Researcher: This nanobody covers a patch of short helical stretches and loops on a DUF4303 domain-containing protein from Paenibacillus.

The target sequence is: MKPTQEIEALTAEIADVARTSFRTLFENGERYYYCTLFTTGEGHAPSISAWSWEALEREAARQGEESGTPGSTIAELIKWSYADSPYCCFRDENFDDVKQLFMEVLPLRNLKLTNGIVNLIRG

The starting binder is: QVQLVESGGGLVQAGGSLRLSCAASGSTSSIISIGWYRQAPGKQRELVAVIRKFEPPEYADSVEGRSTISSDNAKNTVYLQLSSLKPEDTAVYYCNANVKIDGNWGNKKFYWGQGTQVTVSS

The two are predicted to dock like this:
Amino acid sequence: MKPTQEIEALTAEIADVARTSFRTLFENGERYYYCTLFTTGEGHAPSISAWSWEALEREAARQGEESGTPGSTIAELIKWSYADSPYCCFRDENFDDVKQLFMEVLPLRNLKLTNGIVNLIRG
Amino acid sequence: QVQLVESGGGLVQAGGSLRLSCAASGSTSSIISIGWYRQAPGKQRELVAVIRKFEPPEYADSVEGRSTISSDNAKNTVYLQLSSLKPEDTAVYYCNANVKIDGNWGNKKFYWGQGTQVTVSS
Repeated sequence: MKPTQEIEALTAEIADVARTSFRTLFENGERYYYCTLFTTGEGHAPSISAWSWEALEREAARQGEESGTPGSTIAELIKWSYADSPYCCFRDENFDDVKQLFMEVLPLRNLKLTNGIVNLIRG
Repeated sequence: QVQLVESGGGLVQAGGSLRLSCAASGSTSSIISIGWYRQAPGKQRELVAVIRKFEPPEYADSVEGRSTISSDNAKNTVYLQLSSLKPEDTAVYYCNANVKIDGNWGNKKFYWGQGTQVTVSS
């Protein structure tokens, strides 16, 4: 397979897995304001994360209770953090085949794939 | 399990600086974030700063512009540099770790250090 065909296959696989994973997550009926496709920059395959308003309220309440800090203050500090979300790396096993293809095609370094998706859902 | 040990507190004159350290041990690969909190006598605990892997640090308004949080991953240590200290910064400073349990992003727990006292004299 030529390198161009390998990149196109990888892109299609990533898009398909991400679409399926988000579709499954969105079935819980919550109101999502943030979703992202990200990589940690160590040549790892991407993962997804997302926030719903309901998940934000729950996580902010949990952190507030455990810290003795008002939940509303916590919510503002975690609202846009992909890592603080309980939905971080949702269905990461769906990316298992992508991880193998990713390592064979292109060792990407320090790449983030969060741009346009975040802007479209913010709000 | 994660253990956290703070150090670097002490007595300092107003206008001075301190660097607090938080050394982490145990299951450190499960740490999502390290935060610094402080609690003055009779007051509610407040978040001062938080650092996350691959994201910018966040700071409370009360220390914005007077603090820097950073990490030395080789030493599993997070630092909080405080400058232009004021008497109202007097508190016990705690570091905490937000830790993912059993690899589950939906199941996280805070672990706390025992704290280090910072006293700022006028």

Numbering is sequential along each chain, not by an antibody scheme. What sits where?

Modeller: The binder's CDR2 lies against target residues Ser81 to Asp84. CDR3 spans the target's Arg62 to Ser67 helix and the loop around Cys88, while the framework meets target Ser67, Pro70 and Leu77. All structures and outcomes here are computed, with no measured affinities behind them.

Researcher: Does S33G/F54Y/N98Y leave binding unchanged?

Modeller: No, predicted binding falls sharply. In the starting binder, Phe54 rests on target Thr40, Asn98 hydrogen-bonds to target Arg62, and Ser33 grazes target Asp84. Tyrosine may be too bulky at 98, but the variant has no reliable pose to inspect. The start remains the working design.

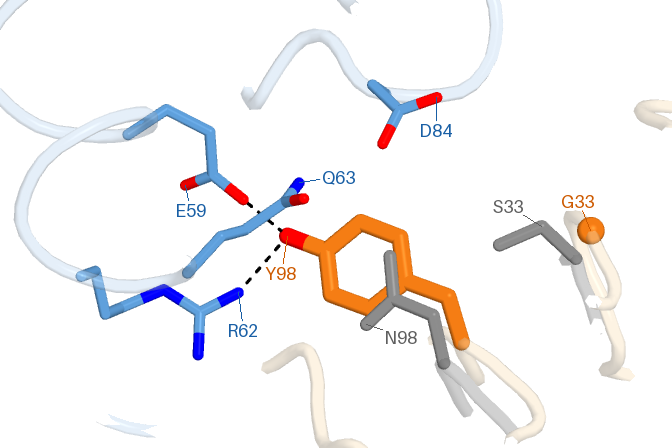
N98Y and S33G near target Glu59, Arg62 and Asp84, with old side chains gray, new ones orange and target residues blue. Only one of the repeated predictions is pictured each time, with dashes for its possible hydrogen bonds; the text goes by what most predictions agree on, which may be fewer bonds.

Researcher: Hypothetically, would I32L/R52G make the binder worse or better?

Modeller: Far worse in the prediction, with no dependable placement. Binder Arg52 forms a salt bridge with target Asp84 and a hydrogen bond to the target's Leu77 backbone; glycine's lack of a side chain rules out both. Binder Ile32, against target Ala83, changes too, so the cause is uncertain.

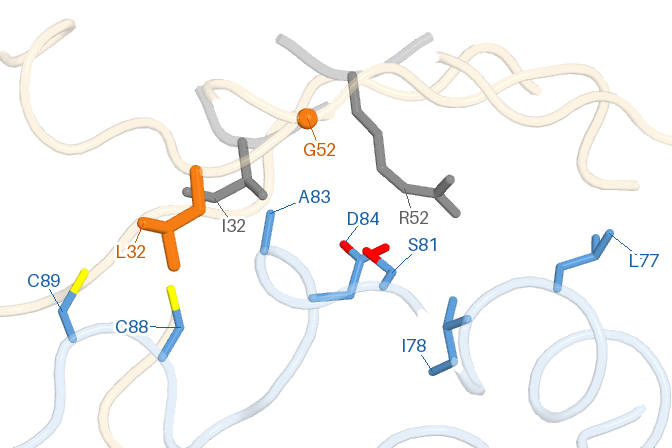
R52G and I32L beside target Leu77, Ser81, Ala83 and Asp84.

Researcher: Will P56S/G106S let the binder engage the target more strongly?

Modeller: No, it is predicted to bind about as strongly. Binder position 56 makes no lasting contact either way. Where Gly106 only brushes target Pro86, serine hydrogen-bonds to that residue's backbone, without evident benefit. The working design stays.

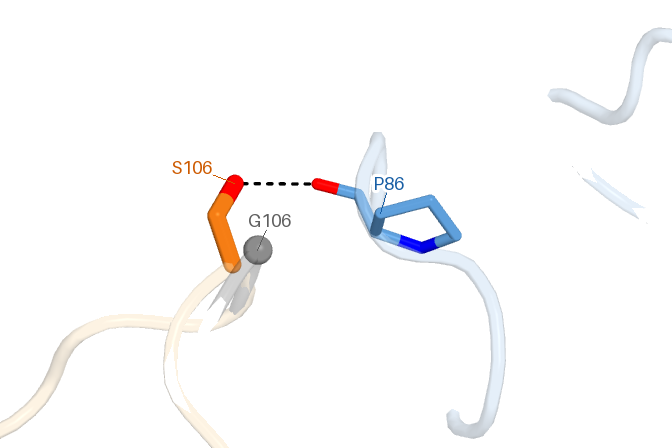
G106S beside target Pro86.

Researcher: Say whether E58Q/W105Y raises binding.

Modeller: It does, by prediction, and this becomes the working design. Binder Glu58 hardly reaches target Leu77, whereas Gln58 lies against it and hydrogen-bonds to its backbone, plausibly because an amide can donate a hydrogen bond. Binder Tyr105 keeps tryptophan's contacts with target Ala83, Cys88 and Cys89 and adds Pro86. Binder Lys108 also gains a salt bridge with target Glu59, while losing a hydrogen bond to target Ser85. Either mutation could be responsible.

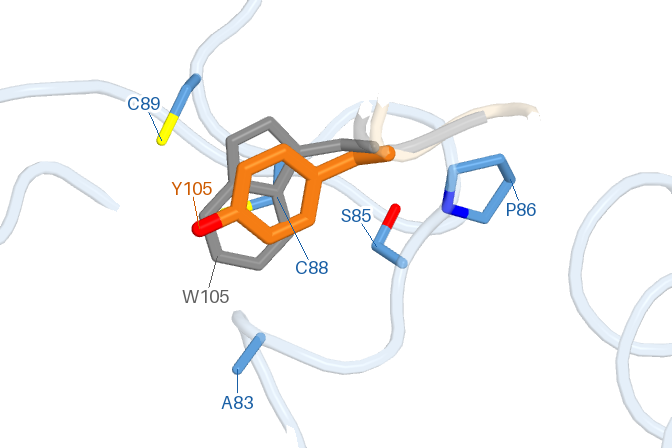
W105Y among target Ala83, Pro86, Cys88 and Cys89.

Researcher: In which direction does N98D/G106L/F110M push binding?

Modeller: Upward, in the model, so all three carry forward. Binder Asp98 replaces hydrogen bonds to target Arg62 and Asp84 with a salt bridge to Arg62, which may outweigh repulsion from target Glu59 and Asp84. Binder Leu106 adds nonpolar contact with target Pro86. Binder Met110 keeps phenylalanine's contacts with target Gln63 and Glu66 but loses Ser67. Their separate contributions are unknown.

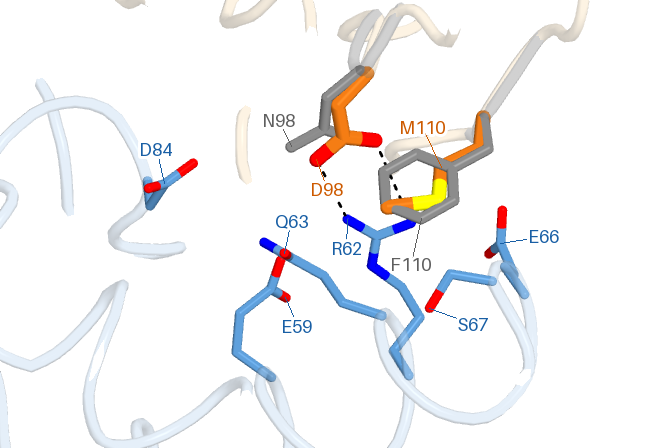
F110M and N98D near target Arg62, Gln63, Glu66 and Asp84.

Researcher: Does I32L/Y105H/K109E leave binding unchanged?

Modeller: No, computed binding goes down, and the working design stands. Binder Leu32 loses isoleucine's contact with target Ala83. His105 still meets target Pro86, Cys88 and Cys89 and adds a hydrogen bond to the Cys88 backbone, though its smaller, more polar ring may suit that patch less. Binder position 109 stays peripheral with either charge.

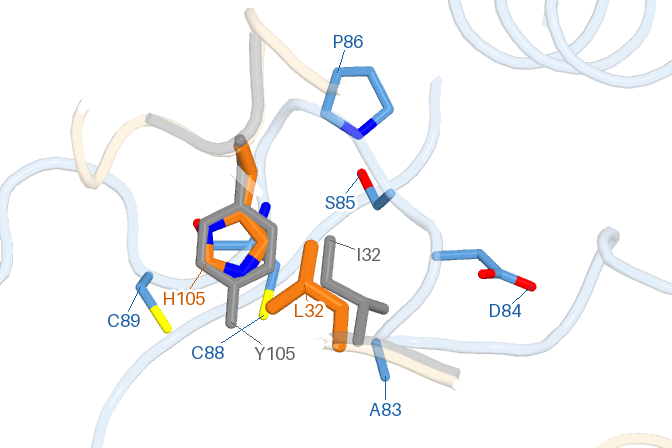
Y105H and I32L near target Ala83, Pro86, Cys88 and Cys89.

Researcher: Would F54T/E55Y/D98N make it worse or better?

Modeller: Much worse, as predicted binding goes, and no trustworthy pose emerges. The binder gives up the Phe54 ring on target Thr40, the Glu55 carboxylate within hydrogen-bonding reach of target Ser81, Tyr82 and Ala83, and the charge pairing Asp98 with target Arg62. Any of these could matter.

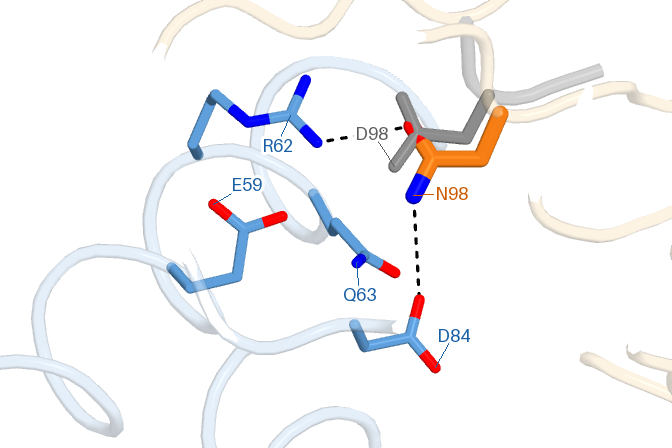
D98N near target Glu59, Arg62, Gln63 and Asp84.

Researcher: Will S33H/E55V strengthen the binder's hold?

Modeller: No, the expected hold is weaker. Binder His33 gains hydrogen bonds to target Gln63 and Asp84, but Val55 keeps none of glutamate's contacts with target Ser81 to Ala83, and binder Arg52 no longer presses against target Ser81 and Asp84. The new bonds apparently fail to make up for the loosened CDR2.

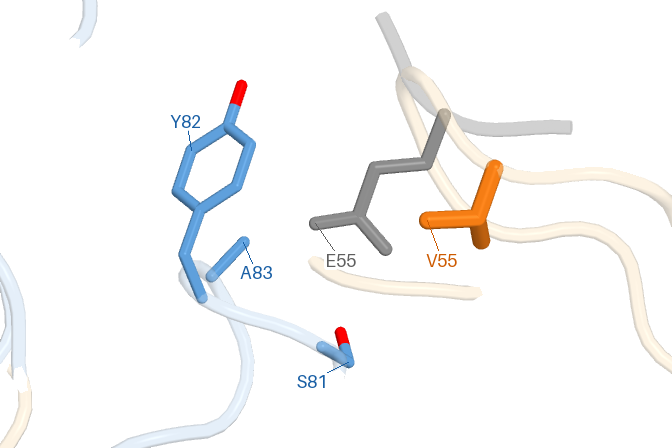
E55V beside target Ser81, Tyr82 and Ala83.

Researcher: Say whether T28I/K100L/N104T raises binding.

Modeller: It does in the prediction, giving a new working design. Binder Ile28 only skims target Ile121, and positions 100 and 104 have no stable contact before or after. The pose shifts, however: binder Ile34 now meets target Leu120, Phe54 meets target Phe38, and Arg52 meets target Ala83, which Ile32 largely leaves. That added nonpolar packing may explain the gain, but the contacts don't show how the mutations produce it.

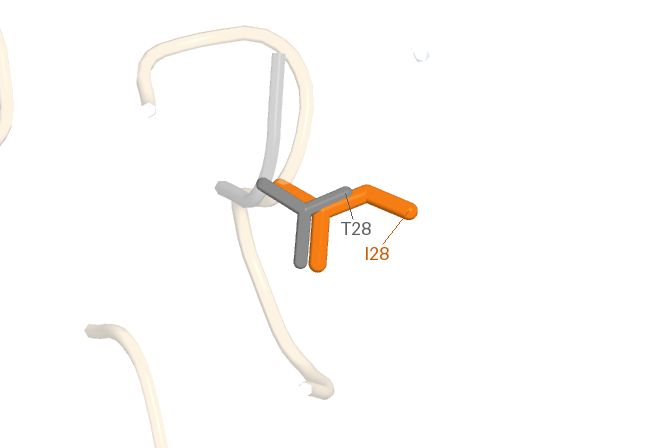
T28I, with no target residue near enough to be drawn.

Researcher: In which direction does E55P/D98N push binding?

Modeller: Downward, according to the model. Binder Pro55 has only a backbone hydrogen bond to target Tyr82, in place of glutamate's network across Ser81 to Ala83. Binder Asn98 reduces the salt bridge with target Arg62 to a hydrogen bond. Both changes plausibly cost something, and binder Ile34 also comes off target Leu120.

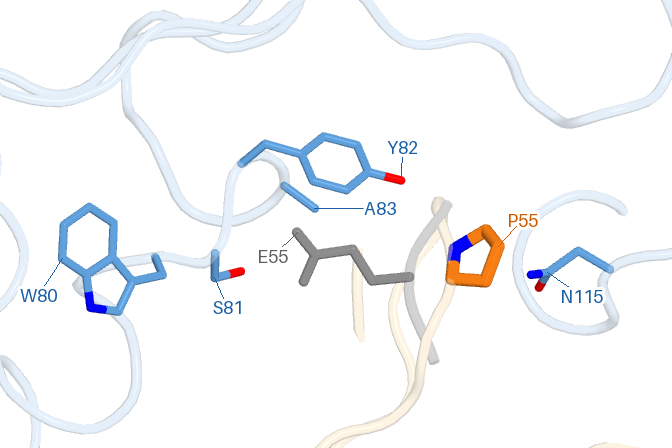
E55P near target Trp80, Ser81, Tyr82 and Ala83.

Researcher: Does R52D/L106Y/M110I leave binding unchanged?

Modeller: No, predicted binding drops steeply, with no credible pose. Aspartate at binder position 52 would put a negative charge beside target Asp84, where arginine forms a salt bridge. That is a likely problem, though binder Leu106, on target Pro86 and Tyr87, and Met110, on target Gln63 and Glu66, are also replaced.

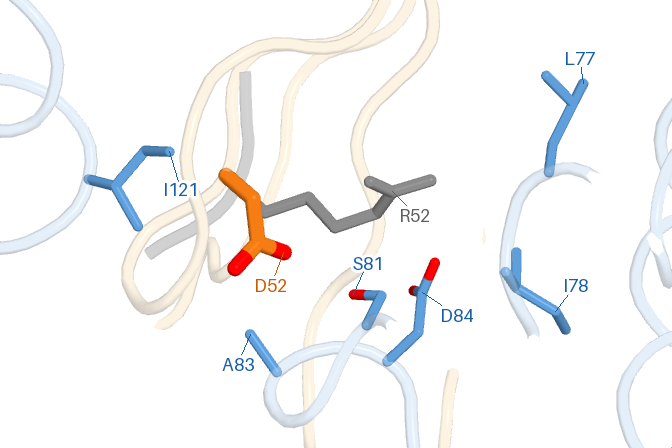
R52D near target Ala83 and Asp84, with the variant laid onto the earlier design's pose.

Researcher: Hypothetically, would I32E/R52F/F54Y be worse or better?

Modeller: Far worse by prediction, and its placement is unresolved. Phenylalanine at binder position 52 offers bulk but no charge for target Asp84. Tyr54 adds a hydroxyl to a ring that sits against target Phe38, Thr40 and Tyr82, and Glu32 brings charge near nonpolar target Ala83 and Ile121. Each is a possible mismatch.

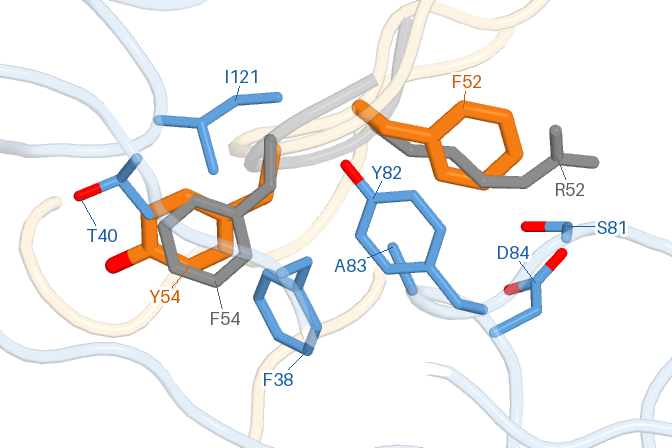
F54Y and R52F near target Phe38, Tyr82 and Asp84, with the variant laid onto the earlier design's pose.

Researcher: Will I51V/Y105Q/K109F let it engage more strongly?

Modeller: No, the model has it engaging much less strongly and cannot place it with confidence. Valine shortens binder Ile51, which lies on target Ile117 and Ile121, and glutamine removes the Tyr105 ring from target Pro86, Cys88 and Cys89. Lost packing is a reasonable guess, since binder Lys109 scarcely contacts the target.

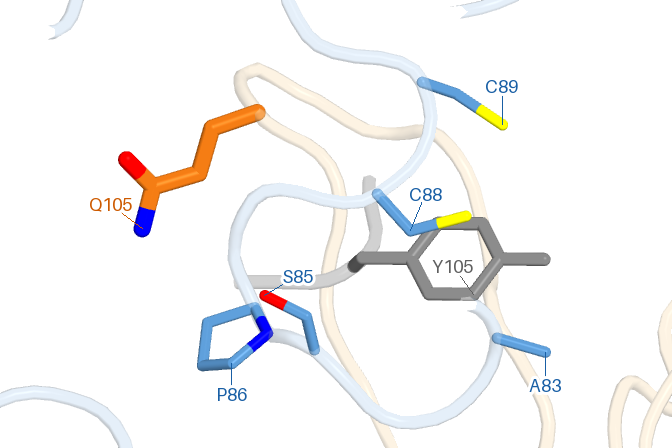
Y105Q near target Pro86, Cys88 and Cys89, with the variant laid onto the earlier design's pose.

Researcher: Say whether K53M/P56G/L106Q raises binding.

Modeller: It doesn't; predicted binding is flat, so the working design is kept. Binder Met53 gives up lysine's contact with target Ile121, Gln106 keeps target Pro86 but loses Tyr87, and position 56 still has no steady partner. Those lost contacts seem dispensable.

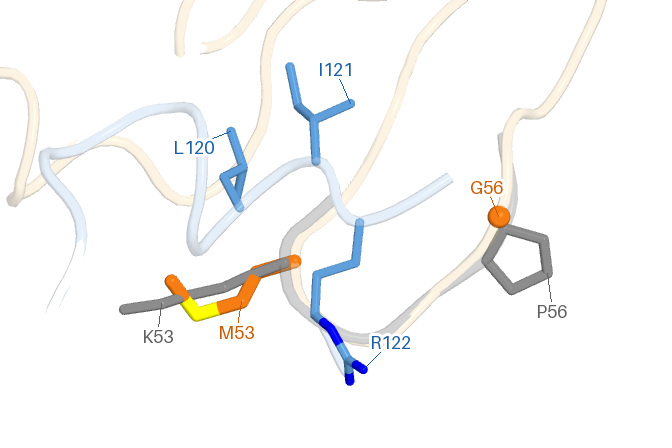
K53M and P56G, with target Leu120, Ile121 and Arg122.

Researcher: In which direction does F54G/E55Y/K108R push binding?

Modeller: Steeply downward, in the prediction. Binder Gly54 loses the ring's contacts with target Phe38 and Thr40 and hardly reaches Tyr82. Tyr55 leans on target Trp80 and Ser81 without glutamate's hydrogen bonds. Binder Arg108 keeps the salt bridge to target Glu59 but loses packing and a backbone hydrogen bond with target Arg62. The larger contact losses suggest CDR2 as the main cause.

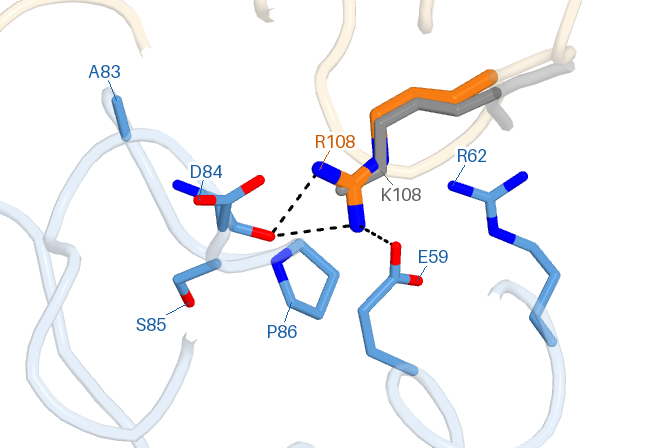
K108R near target Glu59, Arg62 and Asp84.

Researcher: Does S29R/R52L/Y105I leave binding unchanged?

Modeller: No, computed binding falls a long way, and no convincing pose remains. Binder Leu52 cannot pair with target Asp84, and Ile105 puts a branched chain where a flat ring covers target Pro86, Cys88 and Cys89. Both look likelier causes than the change at binder Ser29, which only brushes target Ile121.

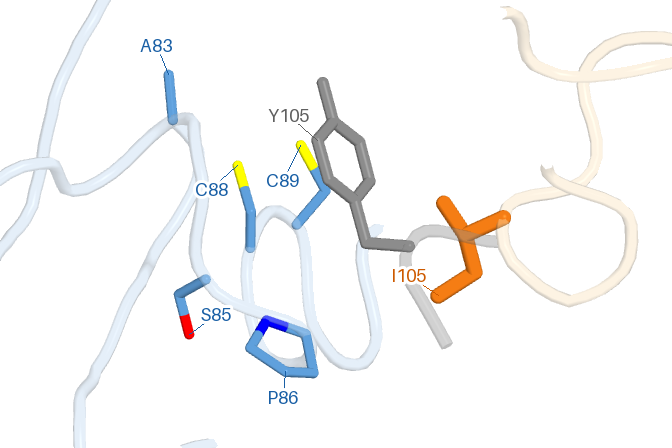
Y105I near target Pro86, Cys88 and Cys89, with the variant laid onto the earlier design's pose.

Researcher: Would I32Y/P57K/Y105Q make it a worse binder or a better one?

Modeller: A much worse one, the model predicts. Binder Tyr32 gains packing and a hydrogen bond with target Asp84, and position 57 remains without steady contact. Gln105 hydrogen-bonds to the target's Ala83 backbone and keeps Pro86 and Cys88, but loses Cys89. Binder Phe54 and Leu106 also leave target Phe38 and Tyr87, respectively. The extra hydrogen bonds seem a poor trade for that packing.

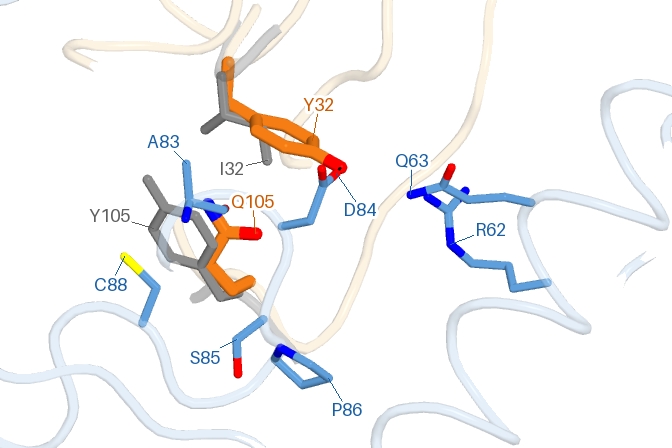
Y105Q and I32Y near target Ala83, Asp84, Pro86 and Cys88.

Researcher: Will I32F/R52Q let the binder engage more strongly?

Modeller: No, far less strongly by prediction, with no reliable pose. Glutamine at binder position 52 can hydrogen-bond but cannot form the salt bridge with target Asp84. Phe32 also adds bulk where isoleucine just skims target Ala83 and Ile121, so the missing charge may not be the whole explanation.

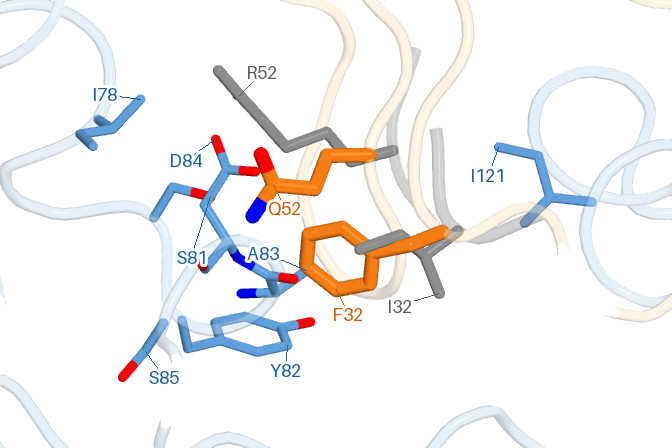
R52Q and I32F near target Ala83, Asp84 and Ile121, with the variant laid onto the earlier design's pose.

Researcher: Which design comes out best overall?

Modeller: The one carrying T28I/E58Q/N98D/K100L/N104T/W105Y/G106L/F110M. It is predicted to bind far better than the start, with a confidently modelled interface.

Its sequence is: QVQLVESGGGLVQAGGSLRLSCAASGSISSIISIGWYRQAPGKQRELVAVIRKFEPPQYADSVEGRSTISSDNAKNTVYLQLSSLKPEDTAVYYCNADVLIDGTYLNKKMYWGQGTQVTVSS

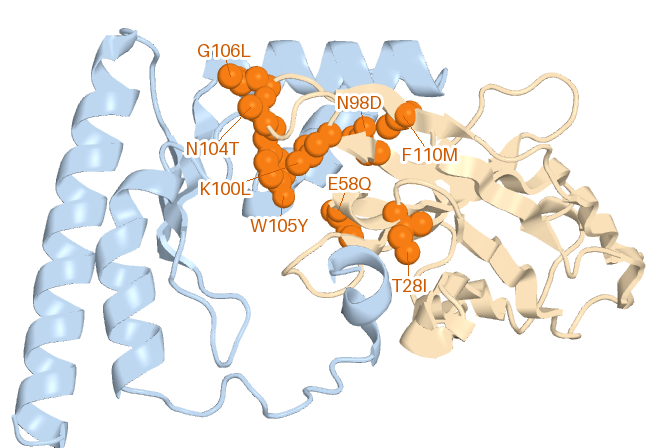
The whole final complex, with the target pale blue, the binder pale orange and side chains that differ from the start as orange spheres.

Researcher: What does this target want from a binder?

Modeller: The predictions favor matched charges flanked by aromatic packing, though the mutations come in groups, so each preference is an inference. In CDR2, they favor Arg52 paired with target Asp84, Phe54 against target Phe38, Thr40 and Tyr82, and Glu55 hydrogen-bonding along target Ser81 to Ala83. Every variant replacing one of those three fares worse. Gln58 supplies an amide for the target's Leu77 backbone.

In CDR3, they favor Asp98 facing target Arg62, Lys108 facing target Glu59, Tyr105 over the target's Pro86 to Cys89 loop, and Met110 along target Gln63 and Glu66. Nonpolar binder Ile34 and Ile51 cover target Leu120, Ile117 and Ile121. Binder positions 53 and 56 look tolerant, and 106 accepts serine or glutamine as well as leucine.

The predictions argue against removing or reversing the charge at binder position 52, replacing Ile32, and giving up the ring at 105 or the Glu55 network in exchange for scattered new hydrogen bonds.